Mutating a nanobody against an NTF2-like protein

The starting design was a nanobody modelled against an NTF2-like protein from Aureobasidium, which it met with all three CDRs and part of its framework. Every structure and outcome here was computed, and none rests on a binding measurement.

Target sequence: MTTSPSTHSFQDDQDFRRISWSWAKAYDTKDWALLRSICAPTVQWLYNSLNAQFVDKQMTIDEYVEEMSAMTGLGDPRLSTQHLLGAVVFEEVVFNGQCYIVGDWQAQASHRRILANGEVRVWDGFSYVRHYYARDVNHKWQLAGVQPHTVLISDGHPGLVLGKFD

Starting nanobody: EVQLVESGGGLVQAGGSLRLSCVASGITLSDRLLAWYRQPPGNERDWVATIYESEIDYADSVKGRFTVSRDNAKNTLYLQMNSLEPEDTATYYCWDILARIWGQGTLVTVSS

The predicted pose of the binder on its target:
């Protein structure tokens, strides 16, 4: 009969789950207002751990939304996605001198693009994604970082779906 | 500091050939996901070709006339353009898709 106390509350865990659900929903429905509503003013975009050809960046929320909403990003309505999140473990992390709670989520990112000629292009990744959570000045939890990592299975590649075709 | 620099553009007669270069610094180009795009005057950037490892994918409008290659020793991506048409007139860009870095572009003008 022993349990270790969590460094964050059960209610905090519910907030983290809602934030990460909103992130996935925002990406997949291209709801950039929803994405803004859950993010800290600055977001760590740490995609080098997904694929070494990505470059890690610290972005303002405006830069992050601009990057993700671009036609060369997720903004093209002919690119359909689903970012499915599974089980998660939460832990405390210090990154660049700041304390975060990190949710390490099982993840599947599915991508489909239909070209004007009817060709269907596919890029699917089975991986994990860390979401970094931080409190704002009013103690409200916000998404402060996204770090996909540990690719287990990949079908296709990003060049099939990311870009402006036709 | 990753940089891509295109060169080799210029004026060429229809039916002619030209080879563009994209030289990288700050990264090694081997196996990277790279693309050629072009921007015709007064238009948006259009996809030309994508290379990933040894796989190359071409836009229908250039297939059979354009060839992408990579020289790892020179850290350079090439676009060999043959049978040029006036419609190929554009500023040509190389793009590192995952680093999200564009070159500055090189102008190709195909006269009739």
């Amino acid at each position: 009969m022993t349990t270790s106390p969590s460094t964050h509350s059960f209610q905090d865990d519910q907030d983290f789950r809602r934030i990460s659900w909103s992130w996935a929903k925002a990406y997949d429905t291209k709801d950039w207002a929803l994405l803004r509503s859950i993010c800290a003013p600055t977001v760590q975009w740490l995609y080098n751990s997904l694929n070494a050809q990505f470059v890690d960046k610290q972005m303002t929320i405006d830069e992050y939304v601009e990057e993700m909403s671009a036609m060369t990003g997720l903004g093209d309505p002919r690119l359909s996605t689903q970012h499915l999140l599974g089980a998660v473990v939460f832990e405390e992390v210090v990154f660049n001198g700041q304390c975060y709670i990190v949710g390490d989520w099982q993840a599947q990112a599915s991508h489909r693009r239909i070209l004007a000629n009817g060709e269907v292009r596919v890029w699917d990744g089975f991986s994990y994604v860390r979401h970094y959570y931080a409190r704002d000045v009013n103690h409200k939890w916000q998404l402060a970082g996204v770090q996909p990592h540990t690719v287990l299975i990949s079908d296709g590649h990003p060049g099939l779906v990311l870009g402006k075709f036709d | 500091e990753v940089q891509l620099v295109e060169s080799g553009g210029g004026l060429v007669q229809a039916g002619g050939s030209l080879r563009l270069s994209c030289v990288a610094s700050g990264i090694t180009l081997s196996d990277r996901l790279l693309a050629w795009y072009r921007q015709p005057p007064g238009n948006e950037r259009d996809w030309v070709a994508t290379i990933y490892e040894s796989e190359i994918d071409y836009a229908d409008s250039v297939k059979g006339r354009f060839t992408v290659s990579r020289d790892n020793a020179k850290n350079t991506l090439y676009l060999q353009m043959n049978s040029l048409e006036p419609e190929d007139t554009a500023t040509y860009y190389c793009w590192d898709i995952l680093a999200r870095i564009w070159g500055q572009g090189t102008l190709v003008t195909v006269s009739s």

Numbering is sequential along each chain and follows no antibody scheme. In CDR1, Asp31, Arg32 and Leu33 hydrogen-bonded to Gln53 in a target loop. In CDR3, Leu98 lay against target Gln53, Phe54 and Pro158, while Arg100 formed a salt bridge with Glu67 on a target helix. CDR2 reached target His157 through Tyr52 and target Arg121 through Asp57. Framework residues, including Tyr37 and Trp47, met Lys164 and Phe165 in the target's C-terminal tail.

1. The first mutant combined Leu29 to Ile in CDR1 with Asp57 to Gln in CDR2. It was a better predicted binder and became the incumbent. Neither residue at position 29 touched the target consistently. Position 57 exchanged its salt bridge with target Arg121 for contact with Phe165, whose ring may suit a longer, neutral side chain. Elsewhere, the hydrogen bond to the backbone of target Lys164 passed from binder Tyr37 to Trp47, and binder Leu33 let go of target Gln53 and Pro158. The two mutations' contributions could not be separated.

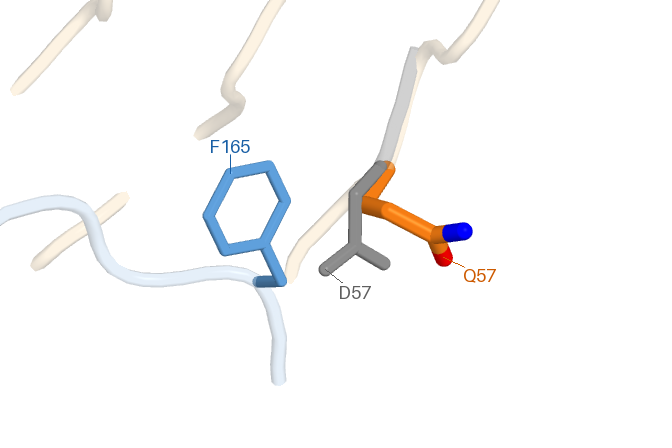
Asp57 to Gln beside target Phe165, with the old binder laid onto the new pose, the old side chain in gray, the new in orange and the target in blue. The close-ups each come from a single predicted structure, whose polar contacts are dashed; the discussion ignores those that don't recur across predictions.

2. Asp31 to Asn in CDR1, together with Glu55 to Tyr in CDR2, gave a far poorer predicted binder. In the incumbent, the backbone of Asp31 hydrogen-bonded to target Gln53, and Glu55 paired with target Arg121 while resting on Phe165. The mutant could not be placed reliably. Losing the charge opposite Arg121 was one possible cause, though either mutation could have been responsible.

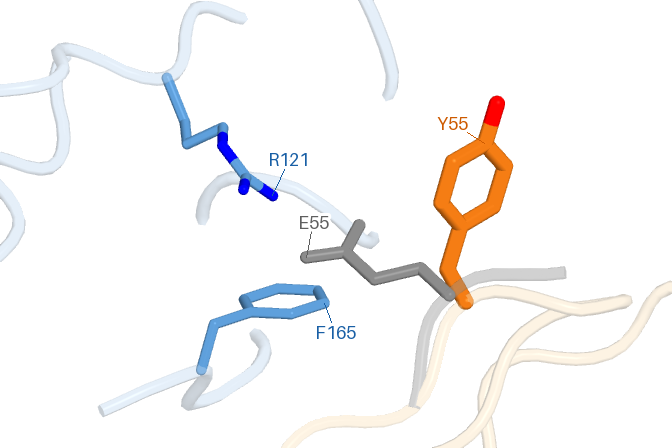
Glu55 to Tyr near target Arg121 and Phe165, with the mutant laid onto the earlier design's pose.

3. With Glu55 to Gln and, in CDR3, Arg100 to Tyr, the nanobody was a much poorer predicted binder. Arg100 had combined its salt bridge to target Glu67 with hydrogen bonds to the backbone of Glu67 and Thr72. No trustworthy complex emerged, but neutral replacements could preserve neither that salt bridge nor the one from Glu55 to target Arg121, which may explain the loss.

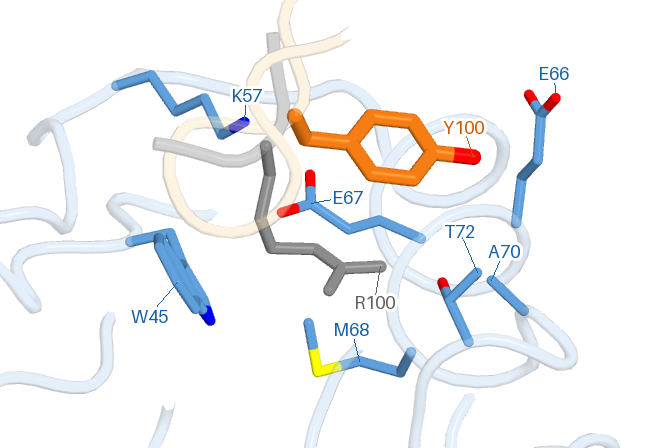
Arg100 to Tyr among target Trp45, Lys57, Glu67 and Thr72.

4. Tyr52 to Lys, alone in CDR2, left predicted binding about the same, so the incumbent stayed. The tyrosine had touched target His157 and Leu160, whereas lysine kept only His157. The nanobody shifted, restoring the contacts of its Leu33 with target Gln53 and Pro158 while its Trp47 lost hold of target Lys164. The ring at position 52 therefore seemed dispensable, perhaps because the interface could readjust.

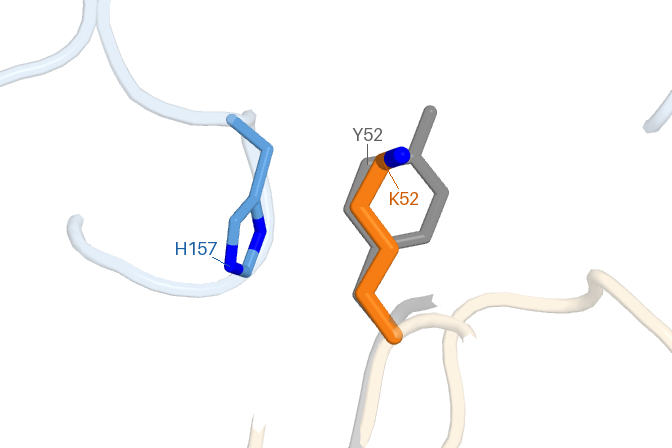
Tyr52 to Lys beside target His157, with the old binder laid onto the new pose.

5. Pairing Glu55 to Phe with Arg100 to Tyr produced a far poorer predicted binder. As in mutant 3, the charged partners of target Arg121 and Glu67 were both removed, and the binding geometry was uncertain. A ring at position 55 could in principle lie against target Phe165, but it did not rescue this combination.

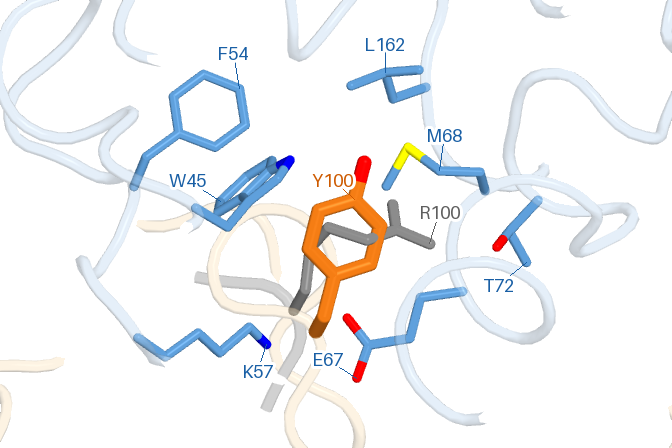
Arg100 to Tyr with target Trp45, Phe54, Lys57, Glu67 and Thr72.

6. The single CDR3 mutation Leu98 to Asn made a much poorer predicted binder. Leucine had nestled against target Gln53, Phe54 and Pro158, a largely nonpolar patch where a loop meets a helix. The mutant had no dependable pose to inspect, but a polar amide would probably pay to shed its water there while replacing little of the hydrophobic contact.

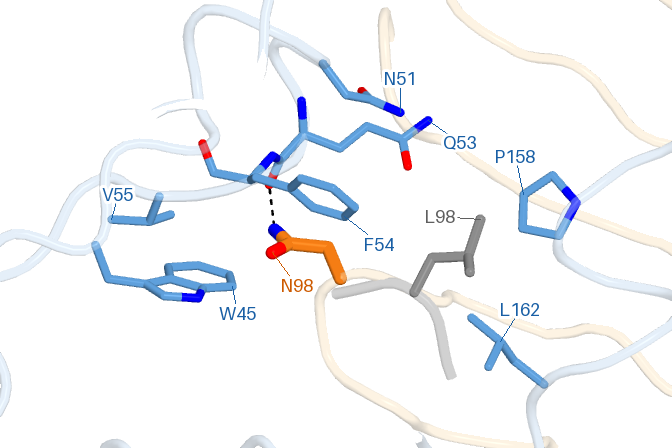
Leu98 to Asn among target Gln53, Phe54, Pro158 and Leu162.

7. Tyr52 to Pro came with Ile97 to Leu in CDR3, and the result was a far poorer predicted binder. Tyr52 had contacted target His157 and Leu160, and Ile97 target Leu162 and Gly163; where their replacements sat was unclear. Proline might have distorted CDR2, or moving the side-chain branch at position 97 might have unsettled CDR3.

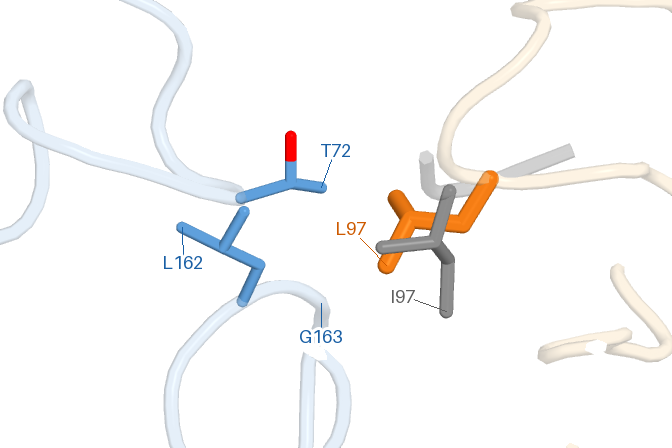
Ile97 to Leu near target Thr72, Leu162 and Gly163.

8. Changing Arg32 to Lys in CDR1 yielded a much poorer predicted binder. Arginine had lain along target Gln53 and hydrogen-bonded to its backbone, and with lysine the nanobody found no convincing placement. Since the positive charge was retained, the reach and flat, hydrogen-bonding guanidinium group of arginine were probably what mattered.

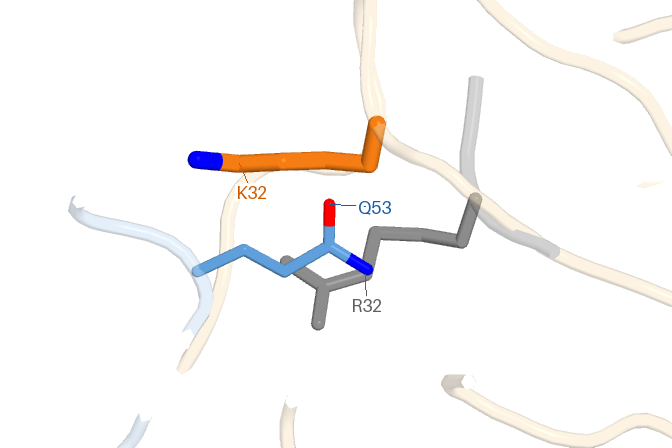
Arg32 to Lys beside target Gln53.

9. A mutant carrying Tyr52 to Gln and Ile97 to Leu was a far poorer predicted binder. Its pose was too uncertain to show what became of the contacts with target His157, Leu160, Leu162 and Gly163. Leu97 was shared with mutant 7, and position 52 had accepted lysine, so suspicion fell on the leucine, although it was never tested alone.

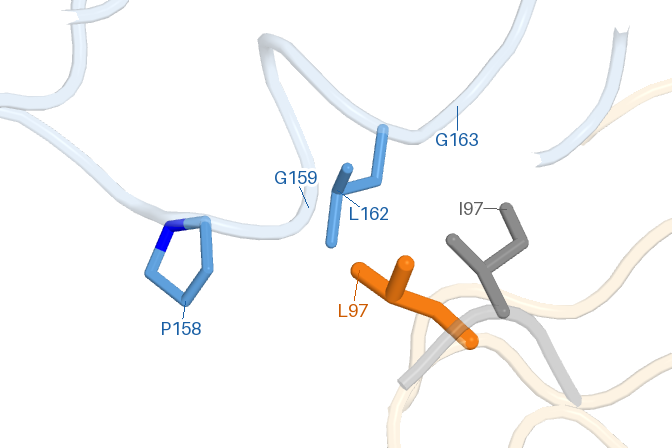
Ile97 to Leu near target Pro158, Gly159, Leu162 and Gly163, with the mutant laid onto the earlier design's pose.

10. Gln57 to Tyr with Ile97 to Val gave a better predicted binder, and both mutations passed into the new incumbent. Tyr57 kept the contact with target Phe165, now offering an aromatic partner. Val97 still touched target Leu162, though not Gly163, and unlike leucine it retained isoleucine's branch next to the backbone. Either mutation could have supplied the gain. Binder Glu55 lost its contacts with target Arg121 and Phe165, suggesting that its salt bridge was not essential in this setting.

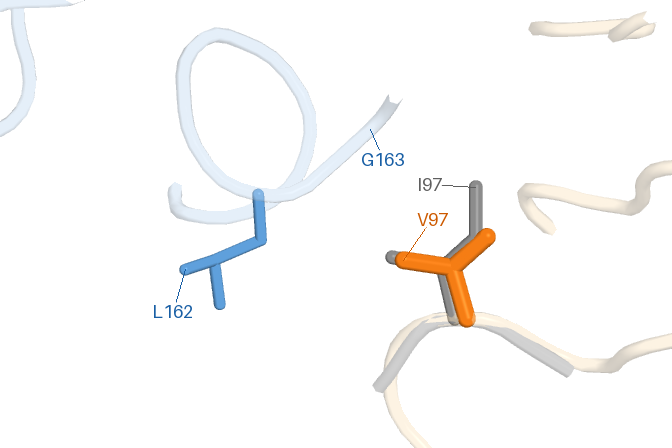
Ile97 to Val beside target Leu162 and Gly163.

11. Thr50 to Ser in CDR2, combined with Arg100 to Tyr, made a much poorer predicted binder. The pose shifted, and position 50 left target Lys164 and Phe165 to hydrogen-bond to the backbone of Gly163. Tyr100 spread across target Trp45, Lys57, Met59, Glu67 and Met68, but lacked arginine's salt bridge and its bonds to the backbone of Glu67 and Thr72. Binder Tyr57 also came away from target Phe165. Broader packing apparently could not make up for the lost polar contacts and the loosened hold on the tail.

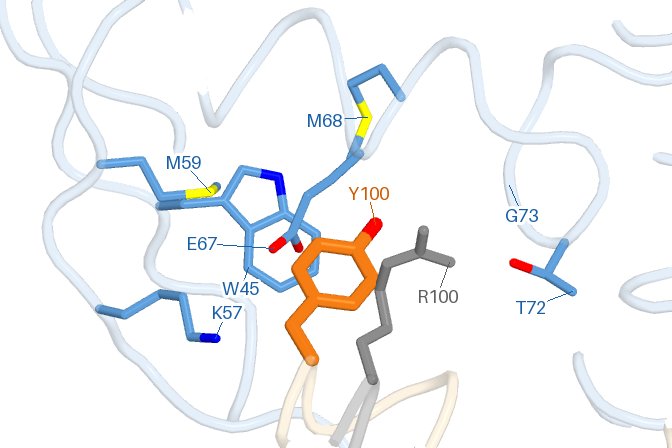
Arg100 to Tyr among target Trp45, Lys57, Met59, Glu67 and Met68.

12. Introducing Tyr52 to Arg and Arg100 to Gln led to a far poorer predicted binder. In the incumbent, Tyr52 hydrogen-bonded to target His157, and Arg100 paired with target Glu67 despite lying near the positive Lys57. Glutamine would remove that repulsion but also the salt bridge, plausibly a bad exchange. With no reliable pose, a contribution from Arg52 could not be excluded.

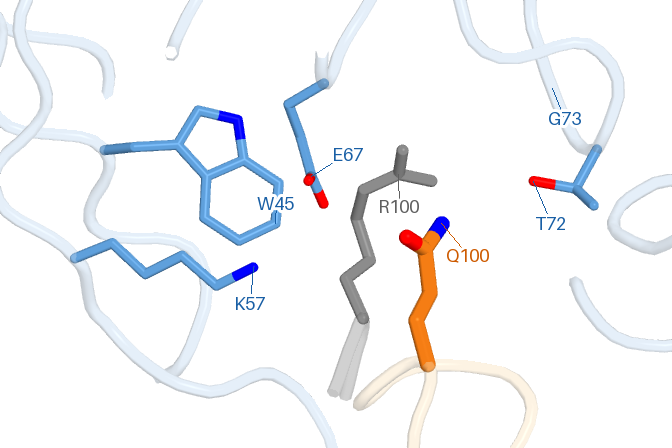
Arg100 to Gln near target Trp45, Lys57, Glu67 and Thr72.

13. After Leu33 to Ala in CDR1, predicted binding was essentially unchanged, and the incumbent was retained. Leucine had rested on target Gly159 and Phe165, while alanine only grazed Gly159. Those leucine contacts seemed to have contributed little.

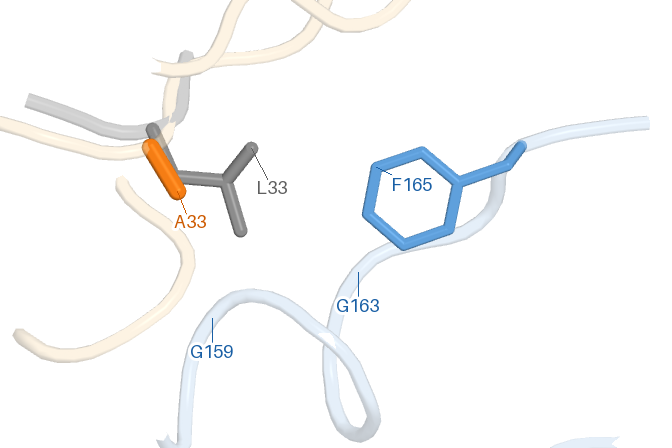
Leu33 to Ala near target Gly159, Gly163 and Phe165.

14. The Arg32 to Tyr mutant was a much poorer predicted binder. Tyrosine still lay against target Gln53 but made no hydrogen bond to its backbone. Binder Asp31 also lost its bond to that glutamine, and binder Tyr37 and Val97 parted from target Thr72 and Leu162, respectively. Together with the lysine result, this suggested that neither packing nor charge could stand in for arginine's hydrogen-bonding geometry.

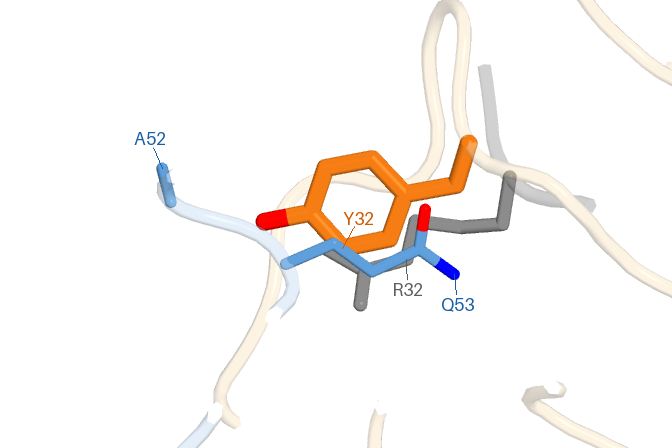
Arg32 to Tyr beside target Ala52 and Gln53.

15. Arg32 to Val plus Leu98 to Ile resulted in a far poorer predicted binder. Both original residues had touched target Gln53, with Leu98 also reaching Phe54, Pro158 and Leu162, and the mutant's placement was unresolved. Valine cannot make arginine's side-chain hydrogen bond, which might alone account for the loss, so the effect of isoleucine remained unknown.

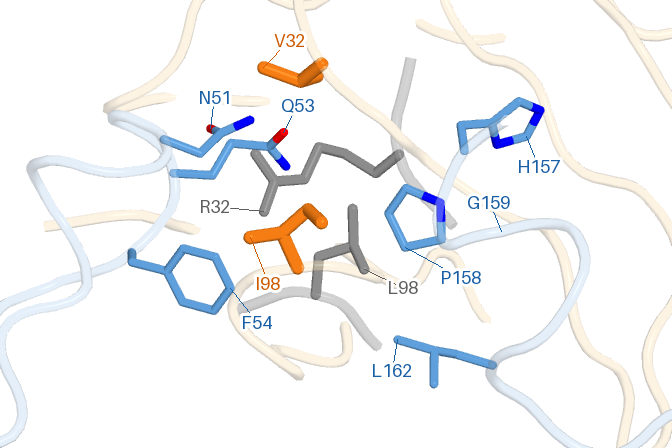
Leu98 to Ile and Arg32 to Val with target Gln53, Phe54, Pro158 and Leu162.

16. Leu33 to Phe produced a better predicted binder, which took over as the incumbent. The ring kept leucine's contacts with target Gly159 and Phe165 and added His157 and Leu160, while binder Leu98 also gained contact with His157. Glycine leaves a helix surface open, and a broad ring may cover it well. This would fit the alanine result if leucine had reached too little of that surface to matter.

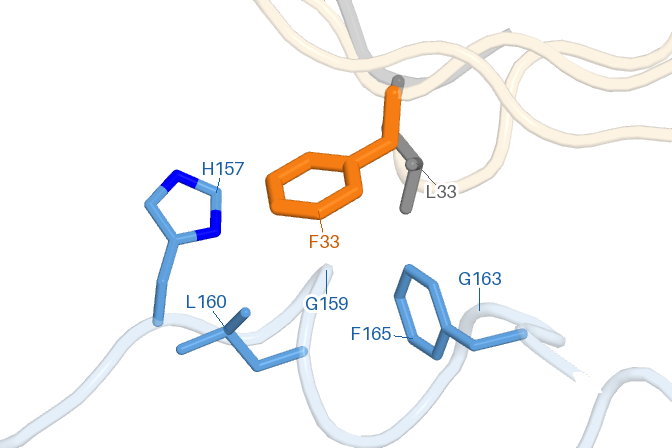
Leu33 to Phe among target His157, Gly159, Leu160 and Phe165.

17. With Asp31 to Leu, the nanobody was neither a clearly better nor a clearly poorer predicted binder, and the mutation was not kept. Both residues hydrogen-bonded to target Gln53 through their own backbone, which probably explained why such different side chains were tolerated.

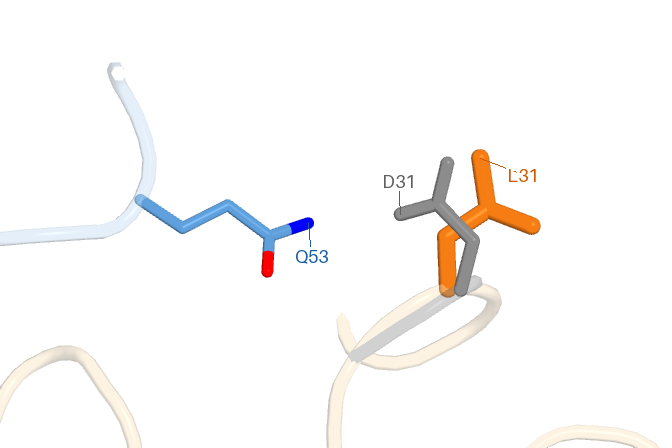
Asp31 to Leu beside target Gln53.

The best design overall was mutant 16, a far better predicted binder than the start, with a confidently modelled interface. It carried Leu29 to Ile, Leu33 to Phe, Asp57 to Tyr (by way of Gln) and Ile97 to Val.

Final nanobody: EVQLVESGGGLVQAGGSLRLSCVASGITISDRFLAWYRQPPGNERDWVATIYESEIYYADSVKGRFTVSRDNAKNTLYLQMNSLEPEDTATYYCWDVLARIWGQGTLVTVSS

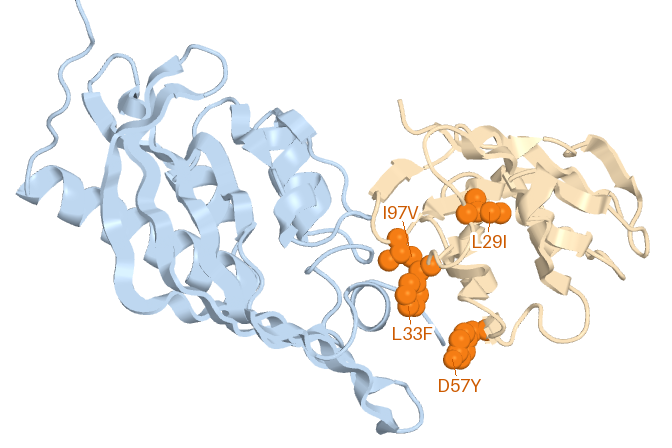
The whole final complex, with the target in pale blue, the binder in pale orange and the side chains that differ from the start as orange spheres.

Against this target, the predictions favored keeping three binder anchors: Arg32 bonded to the backbone of target Gln53, a hydrophobic Leu98 against target Phe54 and Pro158, and Arg100 engaging target Glu67 and the backbone of Thr72. The case for Arg100 was less direct, because it was only ever replaced alongside another mutation. They also favored an aromatic Phe33 over target His157, Gly159, Leu160 and Phe165. An aromatic Tyr57 and a small, branched Val97 were favored as a pair. In the final model, the tyrosine touched target Phe165 and hydrogen-bonded to Arg121, and the valine lay on target Leu162 and Gly163. Binder Trp47 and Thr50 held the target's tail through the backbone of Lys164 and the ring of Phe165.

Binder positions 31 and 52 looked more permissive, accepting leucine and lysine respectively. The predictions argued against lysine or tyrosine at 32 and a polar residue such as asparagine at 98. On the weaker evidence of paired mutations, they also disfavored a neutral residue at 100 and leucine at 97.